A nanobody at this site faced two kinds of chemistry at once. The target, a WD40 repeat domain-containing protein from an unclassified member of the Leptolyngbyaceae, presented strands bearing nonpolar side chains next to loops rich in polar and charged groups. Any water displaced from that mixed surface had to be paid for with close packing or new hydrogen bonds.

Target sequence: MGEPGGHKDVVSAVTFSSDGQQLASASWDKSVKLWNAATGQLLQTFQGHGDRVTTVTFIDEQAIASASLDNTVKIWNAQTGQSLQNIAAHSDWVLSVTAQPSAQTLVSSSSDATIKVWR

Starting nanobody: QVQLVESVGGLVQPGDSLRLSCAASGPTDNIQGMAWFRQVPGKEREFVSHIDRRGKTSYADSVEGRFTISRDSAKRTVYLQMNTLAPEDTAAYYCAAVLLQVGPGGGRTVSVSWGQGTLVTVSS

Predicted complex (target, then binder):
């Protein structure tokens, strides 16, 4: 059993939820995973990106955004694992995504030489 | 079995600066990033800052511009430079290390090791 809980390729980013109870990880295995920070227990796996995931961030305690070399940003329900939104954000690799929860915005940057703001 | 030891905090005046350090020991090659959290008694622990393996930093809105996270990767030590301290910054500060472990079947898993915490008090 090679897959219980673990990423199959490089982990490209890891970030904490605001209360420190959870970690989100992005991987070249095209997935995002959510972990209990204290125990290391895997809580969720988010599948659906078509290429390496480059960054992950919490929008709030309920939602996670991920950026990928598949040129998209995806939004996920952190509690259910459900895909909430697929944003065809850029014409080339999305290199980062950052959340501004107070302004209810995401900011993405890309190899297409642009930075975009999403609501 | 990564162990984290924070420096001694302190009692300071509003407007002062303080630098915390946290040294990691044990099998430190699997550390993917280090972070600071803080906790006021009776409240939930809150994120302060994180620095990942590649040196990318992030900060809570409440401290951005005043606090700076940095590291000495050769010694696996993380620092938190806290400038322009205010009474609202009074808390126990905890160091954390994000660990990557290879489990059965070769999967990569993520967990956290926590320090004991150190008290920073900003007088009112």
């Amino acid at each position: 059993m090679g897959e219980p809980g673990g990423h199959k390729d490089v982990v490209s980013a890891v970030t904490f939820s605001s209360d420190g109870q959870q970690l989100a990880s992005a991987s070249w295995d095209k997935s995002v995973k959510l972990w209990n920070a204290a125990t290391g227990q895997l809580l969720q796996t988010f599948q659906g990106h078509g290429d390496r995931v480059t960054t992950v961030t919490f929008i709030d305690e309920q939602a996670i955004a991920s950026a990928s070399l598949d040129n998209t940003v995806k939004i996920w329900n952190a509690q259910t694992g459900q895909s909430l939104q697929n944003i065809a954000a850029h014409s080339d690799w999305v290199l980062s995504v950052t959340a501004q929860p107070s302004a209810q915005t995401l900011v993405s940057s890309s190899s297409d030489a642009t930075i975009k703001v999403w609501r | 079995q990564v162990q984290l030891v924070e420096s001694v905090g302190g009692l300071v005046q509003p407007g002062d600066s303080l630098r915390l350090s946290c040294a990691a020991s044990g099998p430190t090659d699997n550390i993917q990033g280090m972070a600071w959290f803080r906790q006021v008694p009776g409240k939930e622990r809150e994120f302060v800052s994180h620095i990942d393996r590649r040196g990318k930093t992030s900060y809570a809105d409440s401290v951005e511009g005043r606090f700076t996270i940095s590291r000495d990767s050769a010694k696996r030590t993380v620092y938190l430079q806290m400038n322009t301290l205010a009474p609202e910054d009074t808390a126990a500060y905890y160091c954390a290390a994000v660990l990557l472990q290879v489990g059965p079947g070769g999967g990569r898993t993520v967990s956290v090791s926590w320090g004991q915490g150190t008290l920073v008090t900003v007088s009112s």

All structures and effects on binding described here were computed, and none was measured at the bench. Residues are numbered sequentially along each chain, without an antibody numbering scheme. Each mutant was built on, and compared with, the best design up to that point, called the parent sequence.

In the starting model, the binder's Ala35 (CDR1), Phe37 (framework) and His50 (CDR2) gathered around target Phe16. Its CDR3 loop lay across target Val11, Val14, Phe16, Leu23, Trp35 and Ala37.

## Mutant 1: Arg54Glu and Arg108Ser

This pair came out level with the parent sequence in the prediction and was not kept. In CDR2, glutamate gave up the hydrogen bond from Arg54 to the backbone of target Ser12. In CDR3, Ser108 lost arginine's contacts with target Asp9 and Val11 but preserved a backbone-to-backbone hydrogen bond with His7. Neither arginine side chain appeared essential.

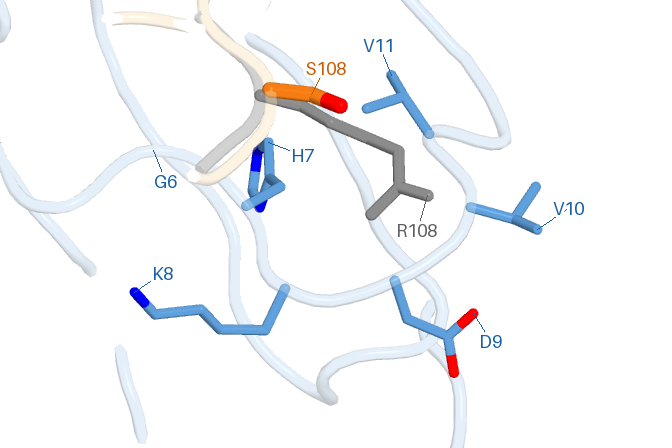
Arg108Ser beside target His7, Asp9 and Val11, with the old side chain gray, the new one orange and target residues blue. Each close-up shows one of several predicted models, with close polar atoms joined by dashes; the text counts only contacts that most of the models share.

## Mutant 2: Gly106Asp and Val110Ile

The prediction hardly moved with these CDR3 changes, and the parent sequence stood. Position 106 only grazed target His7 in either form. Val110 had touched target Val14, Leu23 and Trp35, whereas isoleucine, though larger, held only Trp35. Neighboring nonpolar contacts also thinned, perhaps offset by a new hydrogen bond from binder Glu44 to target Gln21.

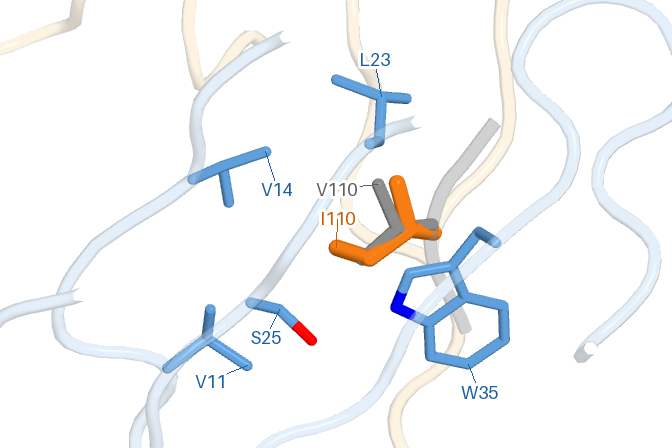
Val110Ile with target Val14, Leu23 and Trp35.

## Mutant 3: Ser58Lys and Val112Leu

Together these came out ahead in the prediction, and both entered the parent sequence. Ser58 in CDR2 had made no lasting contact, but the longer lysine hydrogen-bonded to the backbone of target Phe16. Leu112 in CDR3 met the same target residues as valine (Phe16, Leu23 and Ala37), possibly filling the space more fully. This mutant alone could not divide the credit.

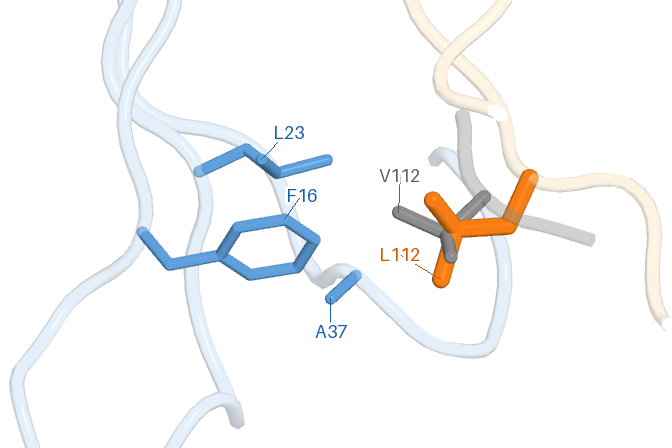
Val112Leu with target Phe16, Leu23 and Ala37.

## Mutant 4: Lys58Ile and Val110Tyr

The prediction placed this mutant behind, and it was dropped. Isoleucine surrendered the lysine's hydrogen bond and only brushed target Thr15 and Phe16. Tyr110 left target Val14, kept Leu23 and Trp35, reached Gly40, and hydrogen-bonded to the backbone of Asn36 and Ala37. Meanwhile binder Ala35 lost touch with target Phe16, suggesting that the bulky ring won its bonds by shifting the fit elsewhere.

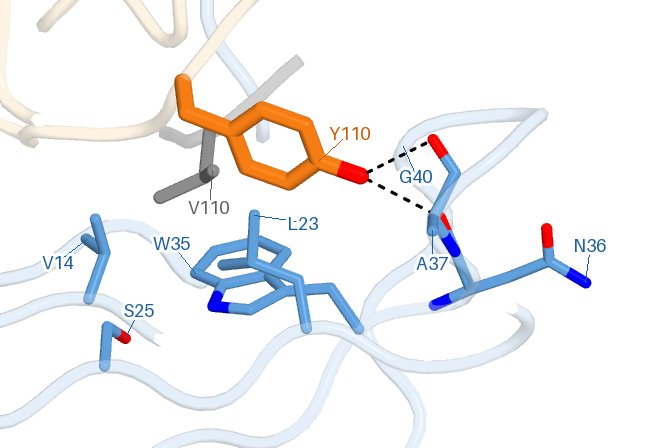
Val110Tyr among target Val14, Leu23, Trp35, Asn36, Ala37 and Gly40.

## Mutant 5: Arg53Ile and Val110Leu

Neither ahead nor behind in the prediction, this pair was set aside. Position 53 in CDR2 had no persistent partner before or after. Leu110 retained target Val14 and Trp35, although both it and binder Leu112 lost target Leu23. One aliphatic side chain had apparently replaced another at little net cost.

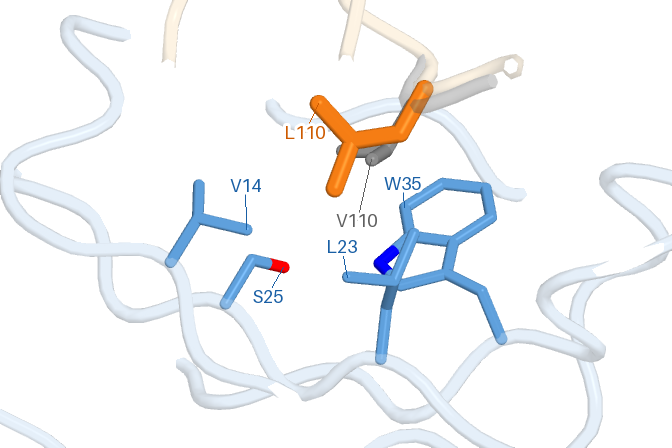
Val110Leu with target Val14, Leu23 and Trp35.

## Mutant 6: Ala35Ile and Gly105Leu

This mutant fell far behind in the prediction and was discarded. No reliable complex could be modelled, so its contacts were unknown. Binder Ala35 had rested against target Phe16, where a branched side chain may have found no room. Gly105 in CDR3 had merely skimmed target Met1 and Gly2, though replacing a glycine can also restrict a loop.

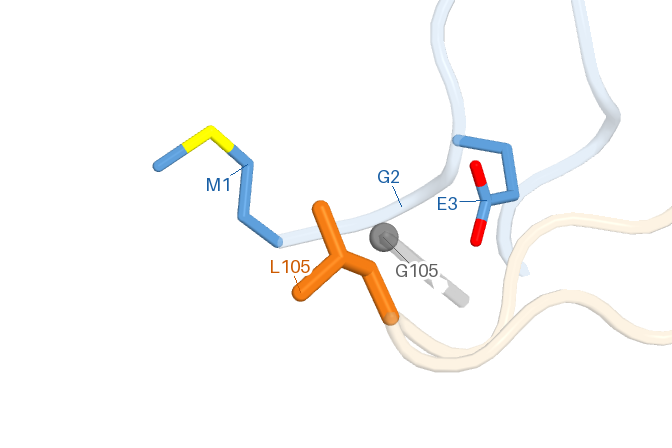
Gly105Leu near target Met1, Gly2 and Glu3.

## Mutant 7: Lys58Ile and Val110Leu

The combination came out ahead in the prediction and became the parent sequence. Ile58 traded lysine's hydrogen bond for nonpolar contact with target Phe16. Leu110 held target Val14 and Trp35, while binder Gln32 and His50 also closed on Val14. Since mutant 4 differed only at position 110, leucine was preferable to tyrosine there. Leucine had brought no gain in mutant 5, so the benefit may have come from Ile58 or from the pairing.

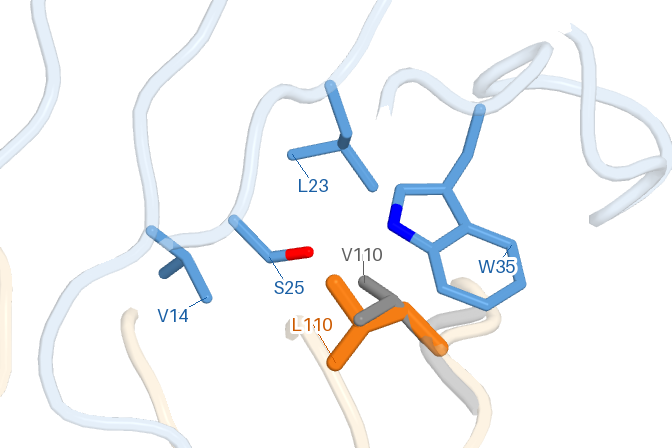
Val110Leu, in mutant 7, beside target Val14, Leu23 and Trp35.

## Mutant 8: Ile58Val and Gly105Arg

These changes drew level in the prediction and were not retained. The shorter Val58 slipped to the fringe of target Phe16, while position 105 gained a backbone hydrogen bond with target Glu3. The effects may have cancelled, or both may have been small. Tolerance of a large residue at 105 made Ala35Ile the likelier cause of mutant 6's setback.

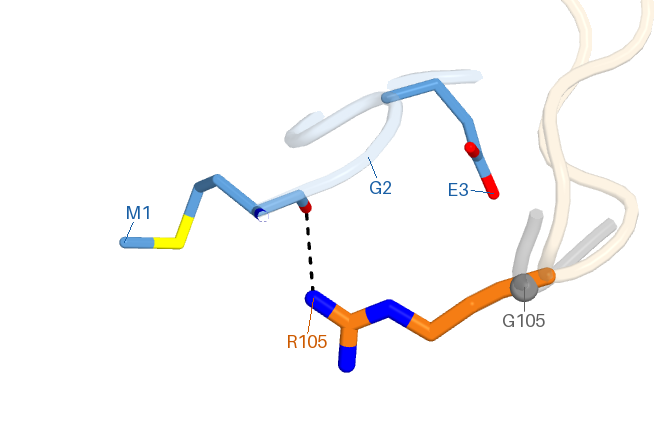
Gly105Arg beside target Met1, Gly2 and Glu3.

## Mutant 9: Leu112Val

Restoring valine put the design behind in the prediction, so leucine stayed. Both residues touched target Phe16 and Ala37, and the only loss was a hydrogen bond from binder Arg108 to the backbone of target Lys8. The contacts did not clearly explain the result, though leucine's extra carbon plausibly gave a snugger fit. This single change supported a role for Leu112 in mutant 3's gain.

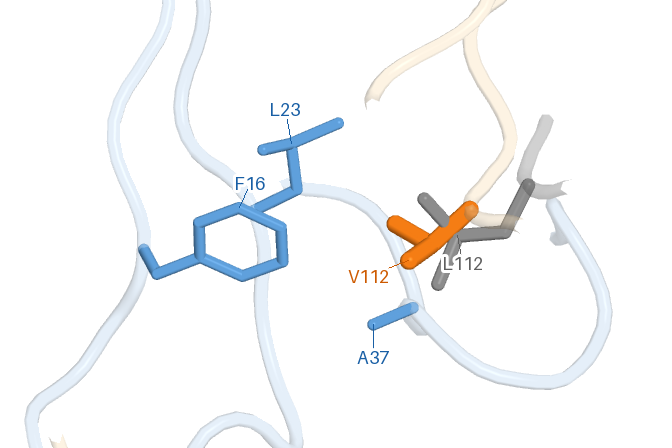
Leu112Val with target Phe16, Leu23 and Ala37.

## Mutant 10: Gln32Leu

On its own, this CDR1 change came out ahead in the prediction and joined the parent sequence. Glutamine had touched target Val14, and leucine reached both Val11 and Val14. Valine side chains offer an amide no hydrogen-bonding partner, so a hydrocarbon probably suited them better. Binder Arg54 also gained a hydrogen bond to the backbone of target Leu95.

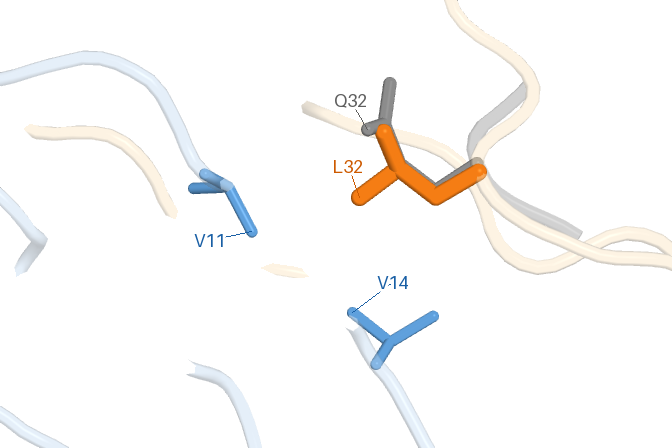
Gln32Leu with target Val11 and Val14.

## Mutant 11: Arg108Leu

The prediction showed no real difference, and arginine remained. Leucine lost target Asp9 but kept contact with His7 and Val11, along with the backbone bond to His7. As in mutant 1, this position seemed to work largely through its main chain, with little owed to its charge.

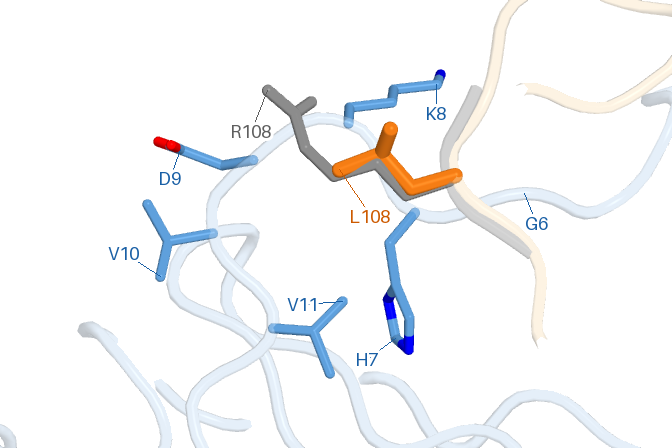
Arg108Leu beside target His7, Asp9 and Val11.

## Mutant 12: Val98Thr and Leu112Ile

Far behind in the prediction, this CDR3 pair was rejected. Val98 had touched target Val14, Phe16 and Leu23. Threonine lost Phe16 and brought a hydroxyl into nonpolar surroundings, where shedding water is costly. Ile112 kept target Phe16 and Ala37 and added Leu23, but it branches near the backbone, like the disfavored valine. Either change could have contributed.

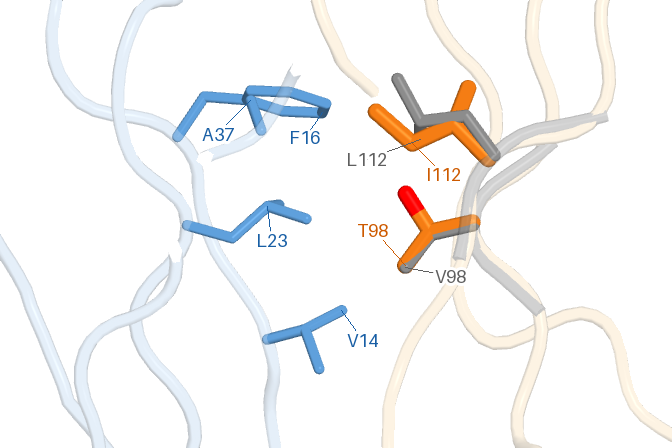
Val98Thr and Leu112Ile with target Val14, Phe16, Leu23 and Ala37.

## Mutant 13: Gly105Asp and Arg108Leu

Here the prediction was essentially a tie, leaving the parent sequence unchanged. Position 105 moved from a faint contact with target Glu3 to equally faint ones with Pro4 and Gly5. Leu108 behaved as in mutant 11, and binder Arg54 lost its bond to target Leu95. Position 105 had now accepted either charge, as expected at an exposed edge.

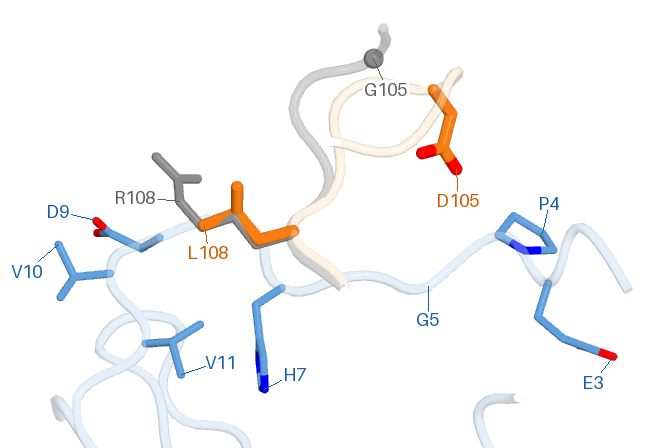
Gly105Asp and Arg108Leu near target Glu3, Pro4, Gly5, His7, Asp9 and Val11.

## Mutant 14: Asp52Leu and Arg108Ser

The prediction left this mutant far behind, and neither change was kept. It yielded no dependable binding arrangement to inspect. Ser108 had been tolerated in mutant 1, so suspicion fell on Asp52Leu in CDR2. The aspartate had only grazed target Val14, but it may have supported its own loop's shape, a role that this pair could not confirm.

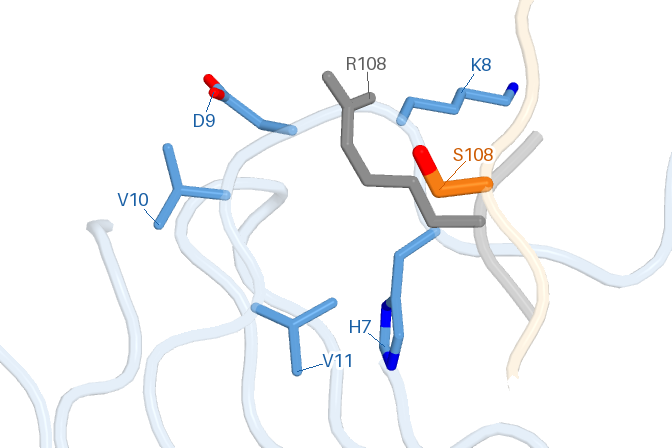
Arg108Ser near target His7, Asp9 and Val11.

## Mutant 15: Leu110Val and Leu112Val

With both valines restored, the design came out behind in the prediction, and the leucines were retained. Position 110 lost target Val14 and Leu23, keeping only Trp35, while position 112 lost Phe16 and kept Ala37. Binder Leu32 also slipped off target Val11. The shorter side chains apparently left the surface underfilled, although Leu112Val alone had already been unfavorable.

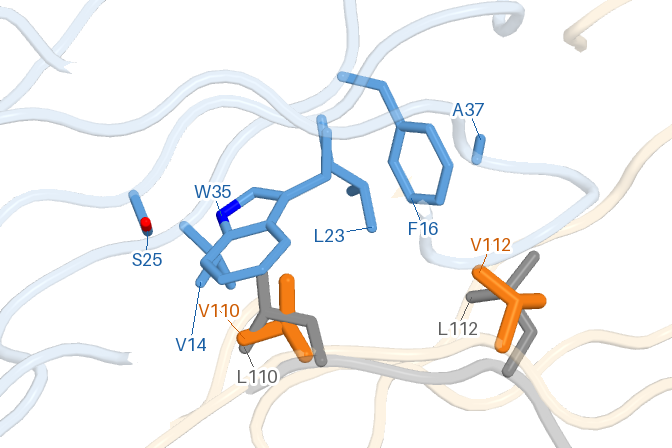
Leu110Val and Leu112Val with target Val14, Phe16, Leu23, Trp35 and Ala37.

## What the target asked of a binder

The best design was mutant 10, carrying Gln32Leu, Ser58Ile, Val110Leu and Val112Leu. It came out far ahead of the starting nanobody in the prediction, with a confidently modelled interface.

Final nanobody: QVQLVESVGGLVQPGDSLRLSCAASGPTDNILGMAWFRQVPGKEREFVSHIDRRGKTIYADSVEGRFTISRDSAKRTVYLQMNTLAPEDTAAYYCAAVLLQVGPGGGRTLSLSWGQGTLVTVSS

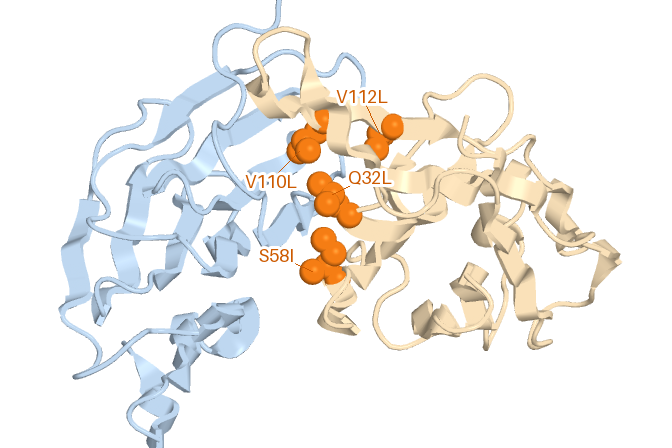
The final complex, with the target pale blue, the binder pale orange and side chains that differ from the start as orange spheres.

The predictions favored close nonpolar coverage of the target's strands. Target Phe16 was the hub, surrounded by binder Ala35, Phe37, Phe47, His50, Ile58, Val98 and Leu112. Binder Leu32 covered target Val11 and Val14, and Leu110 spanned Val14, Leu23 and Trp35. Leucine was the preferred residue at binder positions 32 and 112, and it served well at 110 alongside Ile58. At the rim, binder positions 54, 105 and 108 accepted quite different side chains, with 108 keeping its backbone bond to target His7.

The predictions argued against tyrosine at binder position 110 and valine at 112. Less certainly, because these changes came in pairs, they also warned against enlarging binder Ala35, making Val98 polar, placing isoleucine at 112 or replacing Asp52 with leucine.